# An antibody Fv against bacterial acylphosphatase, mutation by mutation

The starting design was an antibody Fv that lay across a helix, a loop and the neighboring strands of a bacterial acylphosphatase. All structures and binding outcomes here were computed, not measured.

Target sequence: MSKENLKHLTVKIYGRVQGINFRSSAREEAENLNIKGFVRNERDDSVLIEAEGTKENLEELLAWCKKGPLRAEVERVEIEEKDIVGYKNFEIQYS

Starting design: VH: EVQLVESGGGLVQPKGSLKLSCAASGFTSNDQASNWVRQAPGKGLEWVARIASKNLNYATYYADSVKDRFTISRDDSQSMLYLQMNNLKTEDTAMYYCVRAERIKESSGYVYLDYYWGQGTLVTVSA VL: DIQMTQSTSSLSASLGDRVTISCRASQDIYVFLNWYQQKPDGTVKVLIYYAKKLLSGVPSRFSGSGSGTDYSLTISNLEQEDIATYFCQQDLNYAYTFGGGTKLEIK

Predicted structure:
Amino acid sequence: MSKENLKHLTVKIYGRVQGINFRSSAREEAENLNIKGFVRNERDDSVLIEAEGTKENLEELLAWCKKGPLRAEVERVEIEEKDIVGYKNFEIQYS
Amino acid sequence: EVQLVESGGGLVQPKGSLKLSCAASGFTSNDQASNWVRQAPGKGLEWVARIASKNLNYATYYADSVKDRFTISRDDSQSMLYLQMNNLKTEDTAMYYCVRAERIKESSGYVYLDYYWGQGTLVTVSA
Amino acid sequence: DIQMTQSTSSLSASLGDRVTISCRASQDIYVFLNWYQQKPDGTVKVLIYYAKKLLSGVPSRFSGSGSGTDYSLTISNLEQEDIATYFCQQDLNYAYTFGGGTKLEIK
């Protein structure tokens, strides 16, 4: 089998996105896509996701992030590619 | 039926000013971002400016070509979008489209697209 | 800004042909690419989102493909109503940018 091409993306999600189960929904999506990293609420009212996975699975996660869970009102998503860290699972981080 | 109608275009001299308006009707909410997109005669589409919804404090964004000369604003109580254009240049000559984002229901959930486009209003900047 | 390049500015084809319109981004846009159709009367509509997803109501002869920096729009079985200018547009970042457009004509 060919070697997987893993990527690391930092994703910031802006809108009405905190206090509506965004973090738990993001973990569920990431786990279904075998994506490692974490999700956290930020002081500027955004949601931050650090995500490592195959490019194909990261593209699926990004499509989800543009929508969010049902009560979310996502208006903007910002993405930056970073070096691989080697996350072992996908966690919710608090404060 | 939803509709976007631009107005306020016309002939103006270089360094002049003009204010465009876009009246929205038939929409159930104002919780979406709105944009101005322009098209110079015989040329392609160029994004000009964006204003976020009230939920994002009406944050504004501008193309480099118009930054500091144009101001986008909105009045949700009257369902209006505006573009104040100052210090106009001949290269600002274009059809200006009002463009409203919307969350469109699709088989894979909702998708956020710049979906609704007005008919445009023509701005001509000529000496 | 992310630059979007459509290397073919105009294209002439016959009814029933299959045509492909190319679009290249200056950086990876992770399939956040939309295709727009502008009819000769100036009407603009979204055809395809996320590079490959056909919007409801758009004829199935339209399809999109690509990833990374290289994307394409294909029209199979070209019809008279497909006379239009086609634009790609990235929506990865807040400063949306369009390609220069490809004008499609029927010969």

Numbering runs sequentially along each chain, with no antibody scheme, and binder residues are marked heavy or light.

The light chain covered the helix. Light Tyr30 and Phe32 rested against a patch that included target Leu9, Leu62 and Ile79, while light Asp91 formed a salt bridge with target Lys66. On the strands, heavy Ser53 hydrogen-bonded to target Glu75, and heavy Leu56 lay over target Tyr14, Gly15 and Glu75. Heavy Arg103 reached the loop between these regions, bonding to the backbone of target Ala72.

## Heavy CDR3 at the end of the helix

Trial 1, heavy Tyr110→Leu, made no appreciable predicted difference and was not kept. The tyrosine had grazed target Lys67, and the leucine grazed both Lys66 and Lys67. With so little contact, the choice between a ring and a branched side chain probably mattered little.

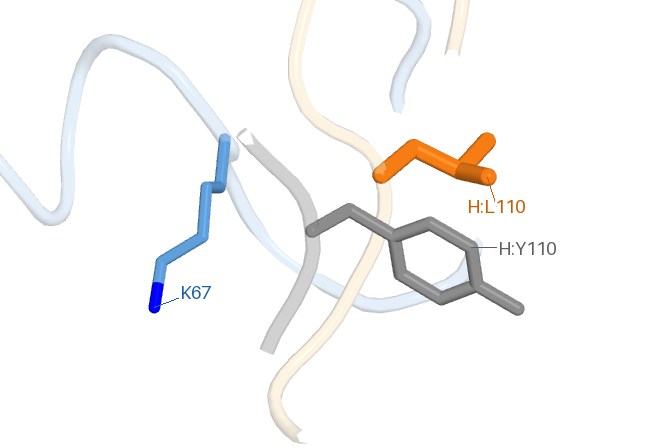
Heavy Tyr110→Leu beside target Lys67, with the old side chain in gray, the new one in orange and the target in blue. Only one of the repeated predictions is pictured each time, with dashes for its possible hydrogen bonds; the text goes by what most predictions agree on, which may be fewer bonds.

Heavy Ser108→Thr, in trial 2, also left the prediction level, so serine stayed. Threonine adds a methyl group, but both residues only brushed target Lys67.

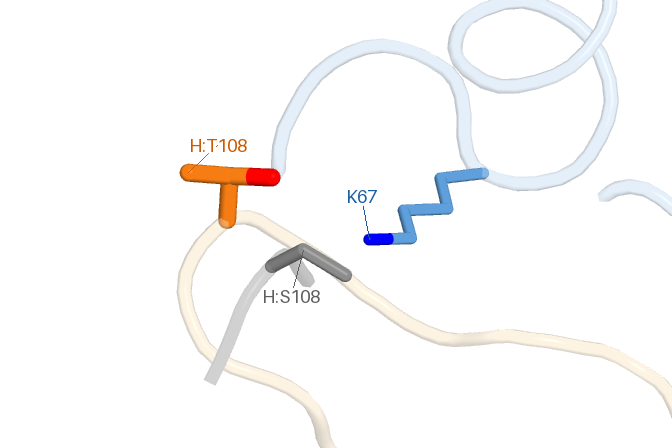
Heavy Ser108→Thr near target Lys67, with the old binder laid onto the new pose.

## Heavy CDR1 and CDR2 along the strands

Trial 3 introduced heavy Arg50→Ser, with neither a predicted gain nor a loss. Neither residue held a steady contact with the target. Elsewhere, the backbone of light Asp91 lost its hydrogen bond to target Lys66, at no evident cost. The starting design remained the working design.

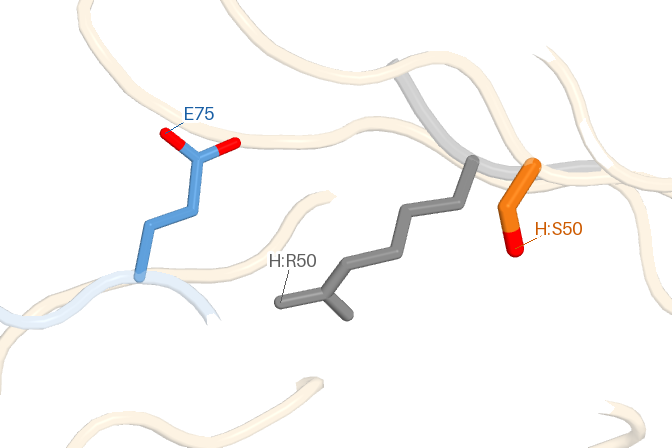
Heavy Arg50→Ser, shown with target Glu75.

In trial 4, heavy Gln32→Arg brought a predicted gain and entered the working design. The glutamine had made no lasting contact, whereas the arginine just reached target Glu73. Heavy Asn55 gained a hydrogen bond to the backbone of target Gly15, and light Asp91 lost its backbone bond to target Lys66. The benefit may have been electrostatic: heavy Asp31 sat close to the like-charged target Glu73, and a positive neighbor could have eased that repulsion.

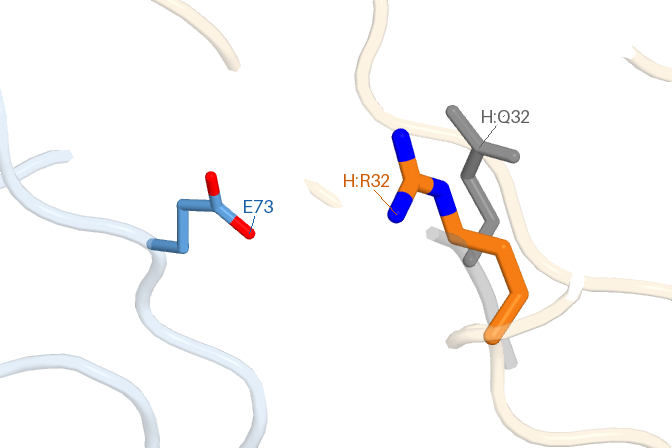
Heavy Gln32→Arg, shown with target Glu73.

Heavy Leu56→Asn gave a predicted loss in trial 5 and was dropped. The leucine had lain against target Tyr14 and Glu75. Asparagine still met Tyr14 and made hydrogen bonds to Glu75 and the Gly15 backbone, while heavy Tyr61 settled against target Arg76. However, heavy Asn55 lost its own bond to target Gly15. Polar groups must shed water to pair up, so the new bonds may not have repaid the loss of leucine's nonpolar surface.

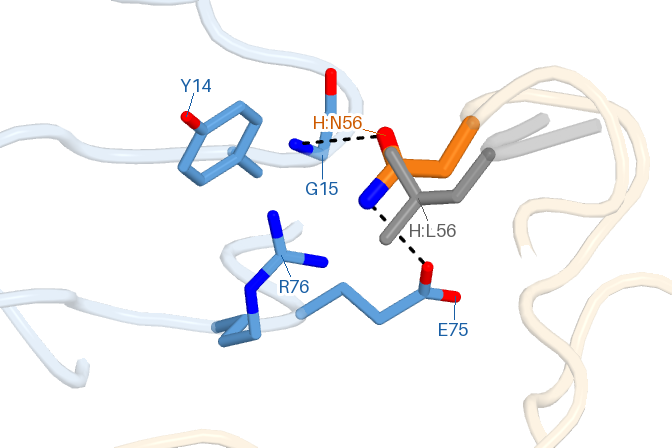
Heavy Leu56→Asn among target Tyr14, Gly15, Glu75 and Arg76.

## The light chain over the helix

Trial 6 combined light Tyr30→Ala, Phe32→Tyr and Asp91→Ile, and the result was a large predicted loss. Light Tyr30 had covered target Leu9, Lys55 and Leu62 and bonded to target Glu81. Light Phe32 had pressed against target Leu62, Lys66 and Val77, and light Asp91 had paired with the charge of that lysine.

The variant could not be placed reliably on the target, so its contacts are unknown. Removing a ring, adding a hydroxyl near nonpolar residues and deleting a salt bridge could each have hurt, but the trial did not separate them. None was kept.

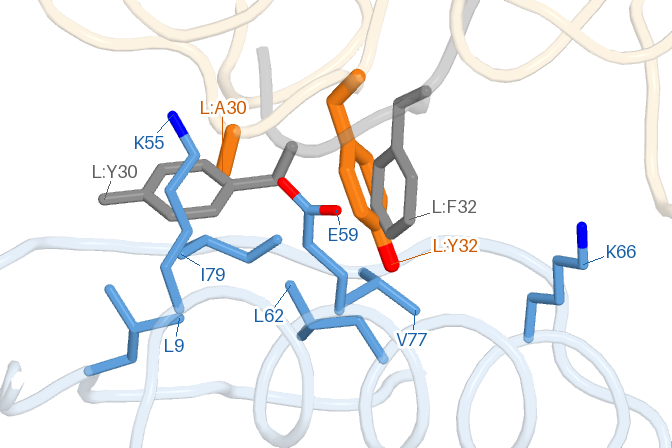
Light Tyr30→Ala and Phe32→Tyr, shown with target Leu9, Lys55, Glu59, Leu62, Lys66, Val77 and Ile79.

## The margins of the interface

Together, heavy Lys54→Ile, heavy Leu113→Asp and light Asn93→Gly produced a predicted gain in trial 7, and all three were carried forward. Heavy position 54 had no steady contact before or after. Light Gly93 gave up the asparagine's faint contact with target Glu78 and Ile79, while heavy Asp113 came just within reach of target Lys67, which the leucine had not engaged.

The whole pose also shifted. Heavy Ser53 moved its hydrogen bonds from target Glu75 to Glu73, heavy Arg32 bonded to the backbone of target Ala72, and heavy Asp31 no longer brought its charge close to target Glu73. This new seating plausibly explains the gain, though the trial alone could not assign it to one mutation.

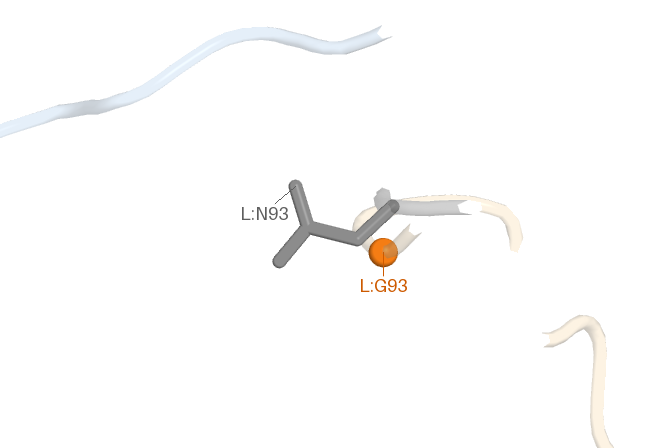
Light Asn93→Gly, with the old binder laid onto the new pose and no target residue near enough to draw.

Trial 8, light Ala95→Pro, yielded a predicted gain and joined the working design. Neither residue engaged the target, but the adjacent light Tyr94 gained a hydrogen bond to the backbone of target Glu75, and heavy Tyr61 came to rest against the same glutamate. Proline restricts backbone motion, so it may have held light CDR3 in a shape that presented its neighbor well.

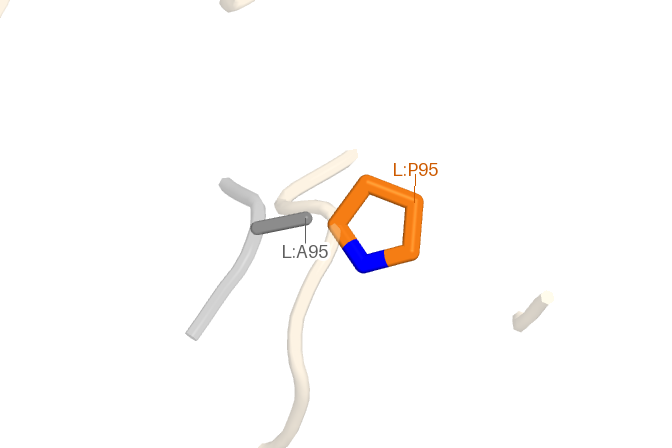
Light Ala95→Pro, with no target residue near enough to draw.

## Around target Glu73, Glu75 and Ile79

Trial 9 made heavy Asp31→Leu, heavy Ala52→Lys and light Leu92→Arg, for a predicted loss that left the working design unchanged. Heavy position 31 and light position 92 had only glancing contacts either way. Where the alanine had skimmed target Glu73, heavy Lys52 stretched along Glu73 and Glu75 and bonded to the target Val74 backbone. Meanwhile, heavy Leu56 and light Tyr94 both lost their hold on target Glu75. Lysine looks well suited to this acidic strand, but it may have displaced residues already serving there.

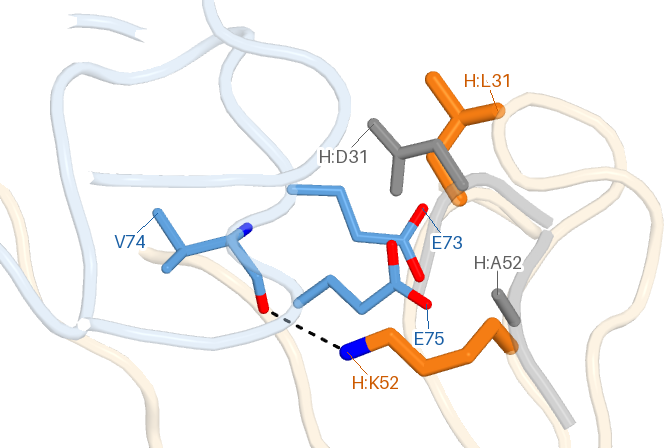
Heavy Ala52→Lys and Asp31→Leu beside target Glu73, Val74 and Glu75.

Heavy Ala33→Tyr, light Tyr30→Trp and light Asp91→Tyr made up trial 10, a predicted loss that was set aside. Heavy Tyr33 replaced a faint touch on target Glu73 with a backbone hydrogen bond and close contact with Glu73 and Glu75. Light Trp30 added target Leu9 to the tyrosine's partners, Leu62 and Ile79, and light Tyr50 gained a bond to the target Ala63 backbone.

Against that, light Tyr91 leaned on target Lys66 without the aspartate's backbone bond, and heavy Leu56 came away from target Glu75. The larger rings may have disturbed more than they added.

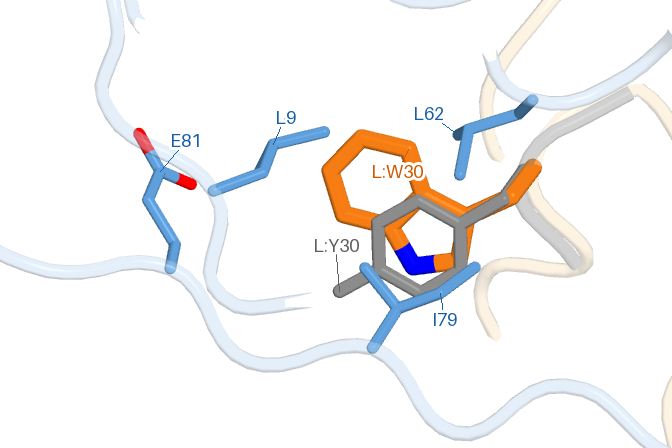
Light Tyr30→Trp, shown with target Leu9, Leu62, Ile79 and Glu81.

With heavy Asn55→Ser in trial 11, the prediction held steady and asparagine stayed. Both residues lay against target Arg16, and serine added a hydrogen bond to target Glu73. That bond was perhaps worth no more than the bonds to water it replaced.

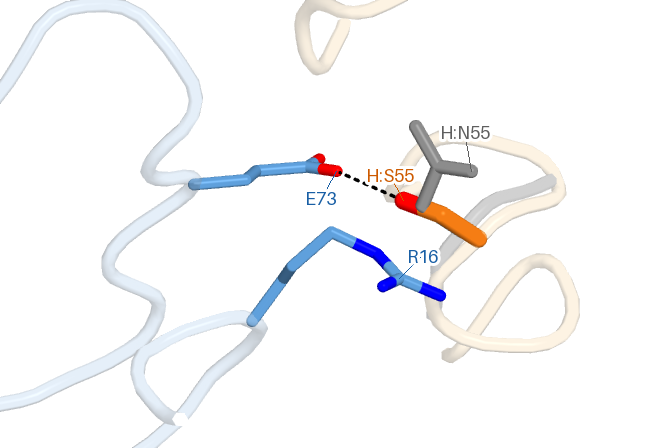
Heavy Asn55→Ser near target Arg16 and Glu73.

## Heavy CDR3 and the target from Lys67 to Ala72

In trial 12, heavy Ala33→Arg, Ala52→Asn and Val111→Asp led to a predicted loss and were discarded. Both alanines had only skimmed target Glu73. Heavy Arg33 now bonded to the target Val74 backbone, heavy Asn52 to target Glu75, and heavy Arg32 to the target Leu70 backbone.

But heavy Val111 had nestled against target Leu70 and made a backbone hydrogen bond to target Lys67, and aspartate hardly reached either. Heavy Arg103 and Lys105 lost their close fit with target Lys67 and Leu70, respectively, and light Tyr94 lost its bond to target Glu75. A charge beside the nonpolar target Leu70 is a plausible cause, though it was not tested alone.

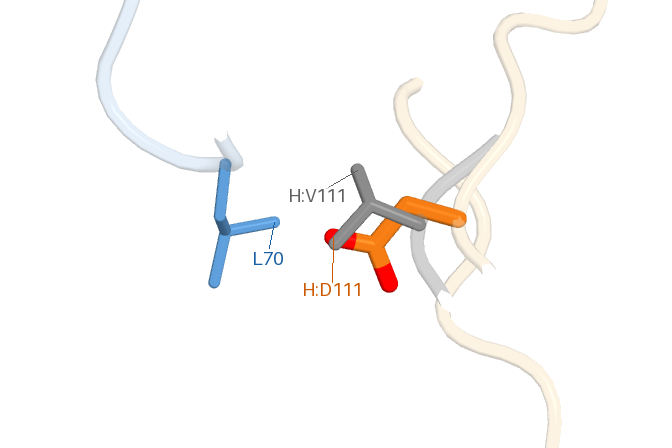
Heavy Val111→Asp beside target Leu70.

Trial 13 brought heavy Val111→Ile together with light Tyr50→Val and Tyr94→Asn, and its predicted outcome was neutral. Heavy Ile111 lost the backbone bond to target Lys67 but covered Pro69 as well as Leu70. Light Val50 kept target Ala63 and let go of Lys66, against which light Asp91 now settled. Light Asn94 lacked the tyrosine's bond to target Glu75. The added packing may have balanced these losses, and the working design stayed as it was.

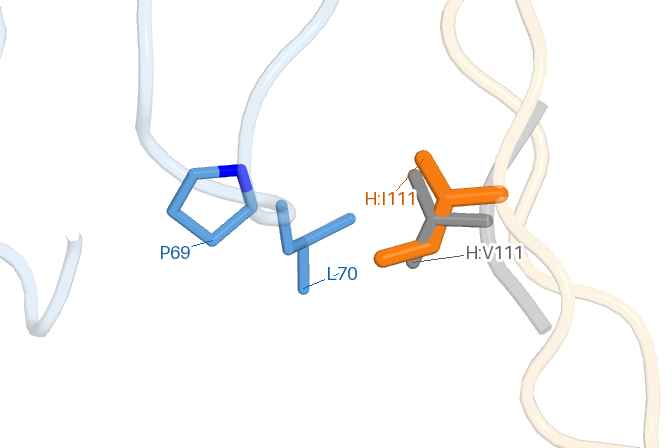
Heavy Val111→Ile beside target Pro69 and Leu70.

Trial 14, heavy Asp113→Leu, reversed one mutation from trial 7 and gave a predicted loss, so aspartate was retained. Its slight contact with target Lys67 vanished, heavy Arg103 lost its packing and hydrogen bond there, and heavy Arg32 lost its bond to target Ala72. New contacts from heavy Tyr110 to target Leu70, light Asp28 to target Lys55 and light Tyr50 to target Ala63 did not compensate. This isolated heavy Asp113 as a contributor, perhaps because its negative charge helped seat the loop beside the lysine.

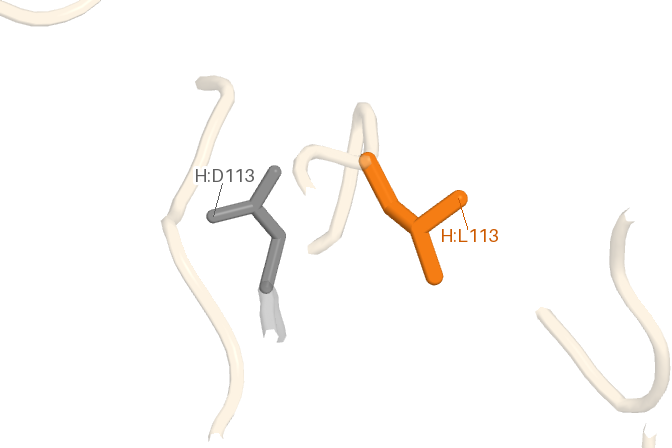
Heavy Asp113→Leu, with the old binder laid onto the new pose and no target residue near enough to draw.

Heavy Arg103→Gly, heavy Tyr112→Asp and light Tyr50→Leu left the prediction about even in trial 15 and were not adopted. Glycine erased the arginine's hydrogen bonds to the backbone of target Lys67, Pro69, Leu70 and Ala72, and heavy Asp112 lost the tyrosine's faint touch on target Lys67. Heavy Arg32 and Val111 also lost hydrogen bonds, and light Phe32 parted from target Ile79.

In exchange, target Lys67 gained a salt bridge with heavy Asp113, a hydrogen bond with heavy Tyr115 and contact with light Leu50, which still covered target Ala63 and Lys66. Light Asp28 also paired with target Lys55. These interactions apparently stood in for a network that had looked essential.

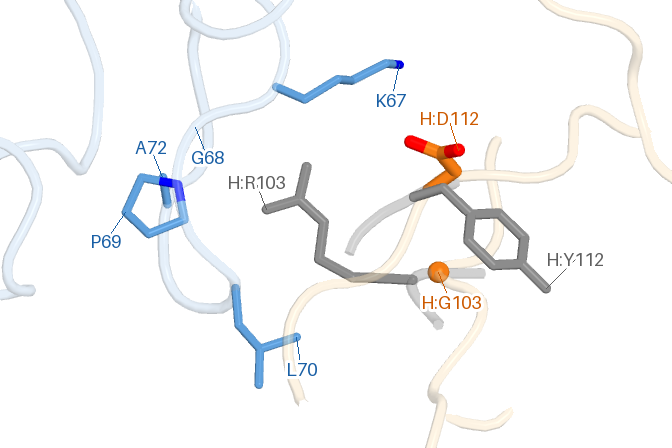
Heavy Arg103→Gly and Tyr112→Asp, shown with target Lys67, Gly68, Pro69, Leu70 and Ala72.

## The interface as a whole

The best design was the one reached in trial 8, carrying heavy Gln32→Arg, Lys54→Ile and Leu113→Asp with light Asn93→Gly and Ala95→Pro. It showed a large predicted gain over the start, with a confidently modelled interface.

Final design: VH: EVQLVESGGGLVQPKGSLKLSCAASGFTSNDRASNWVRQAPGKGLEWVARIASINLNYATYYADSVKDRFTISRDDSQSMLYLQMNNLKTEDTAMYYCVRAERIKESSGYVYDDYYWGQGTLVTVSA VL: DIQMTQSTSSLSASLGDRVTISCRASQDIYVFLNWYQQKPDGTVKVLIYYAKKLLSGVPSRFSGSGSGTDYSLTISNLEQEDIATYFCQQDLGYPYTFGGGTKLEIK

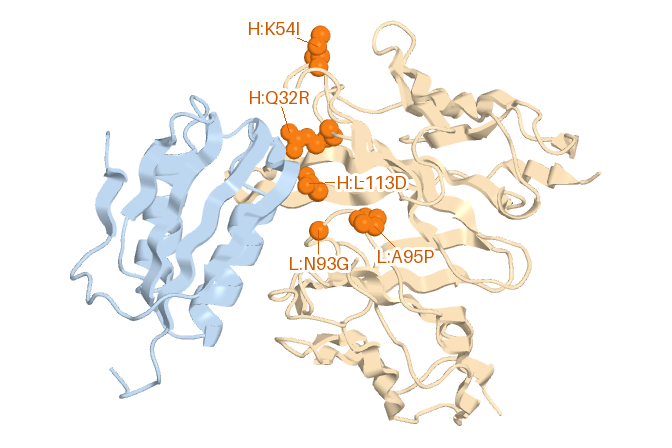
The final complex, with the target in pale blue, the binder in pale orange and side chains that differ from the start as orange spheres.

Over the helix and adjoining strand, the predictions favor keeping aromatic light Tyr30 and Phe32 on target Leu62 and Ile79, with light Asp91 at target Lys66, although these were only changed in groups. In the final model, light Lys52 and Lys53 also formed salt bridges with target Glu60.

Around target Glu73 and Glu75, they favor a positive heavy Arg32 nearby, a nonpolar heavy Leu56 and a rigid light Pro95 behind the contact surface, with heavy Ser53 and Tyr61 supplying hydrogen bonds. Small residues look safest at heavy positions 33 and 52, since every combination that enlarged either was a predicted loss.

At the loop, they favor an acidic heavy Asp113 near target Lys67 and a branched nonpolar residue at heavy position 111 against target Leu70. Heavy Arg103 gripped the backbone there, though other contacts seemed able to replace it. Above all, the predictions argue against stripping the light chain's aromatic and charged contacts together, and against adding bulk or hydrogen bonds at the expense of packing that already fits.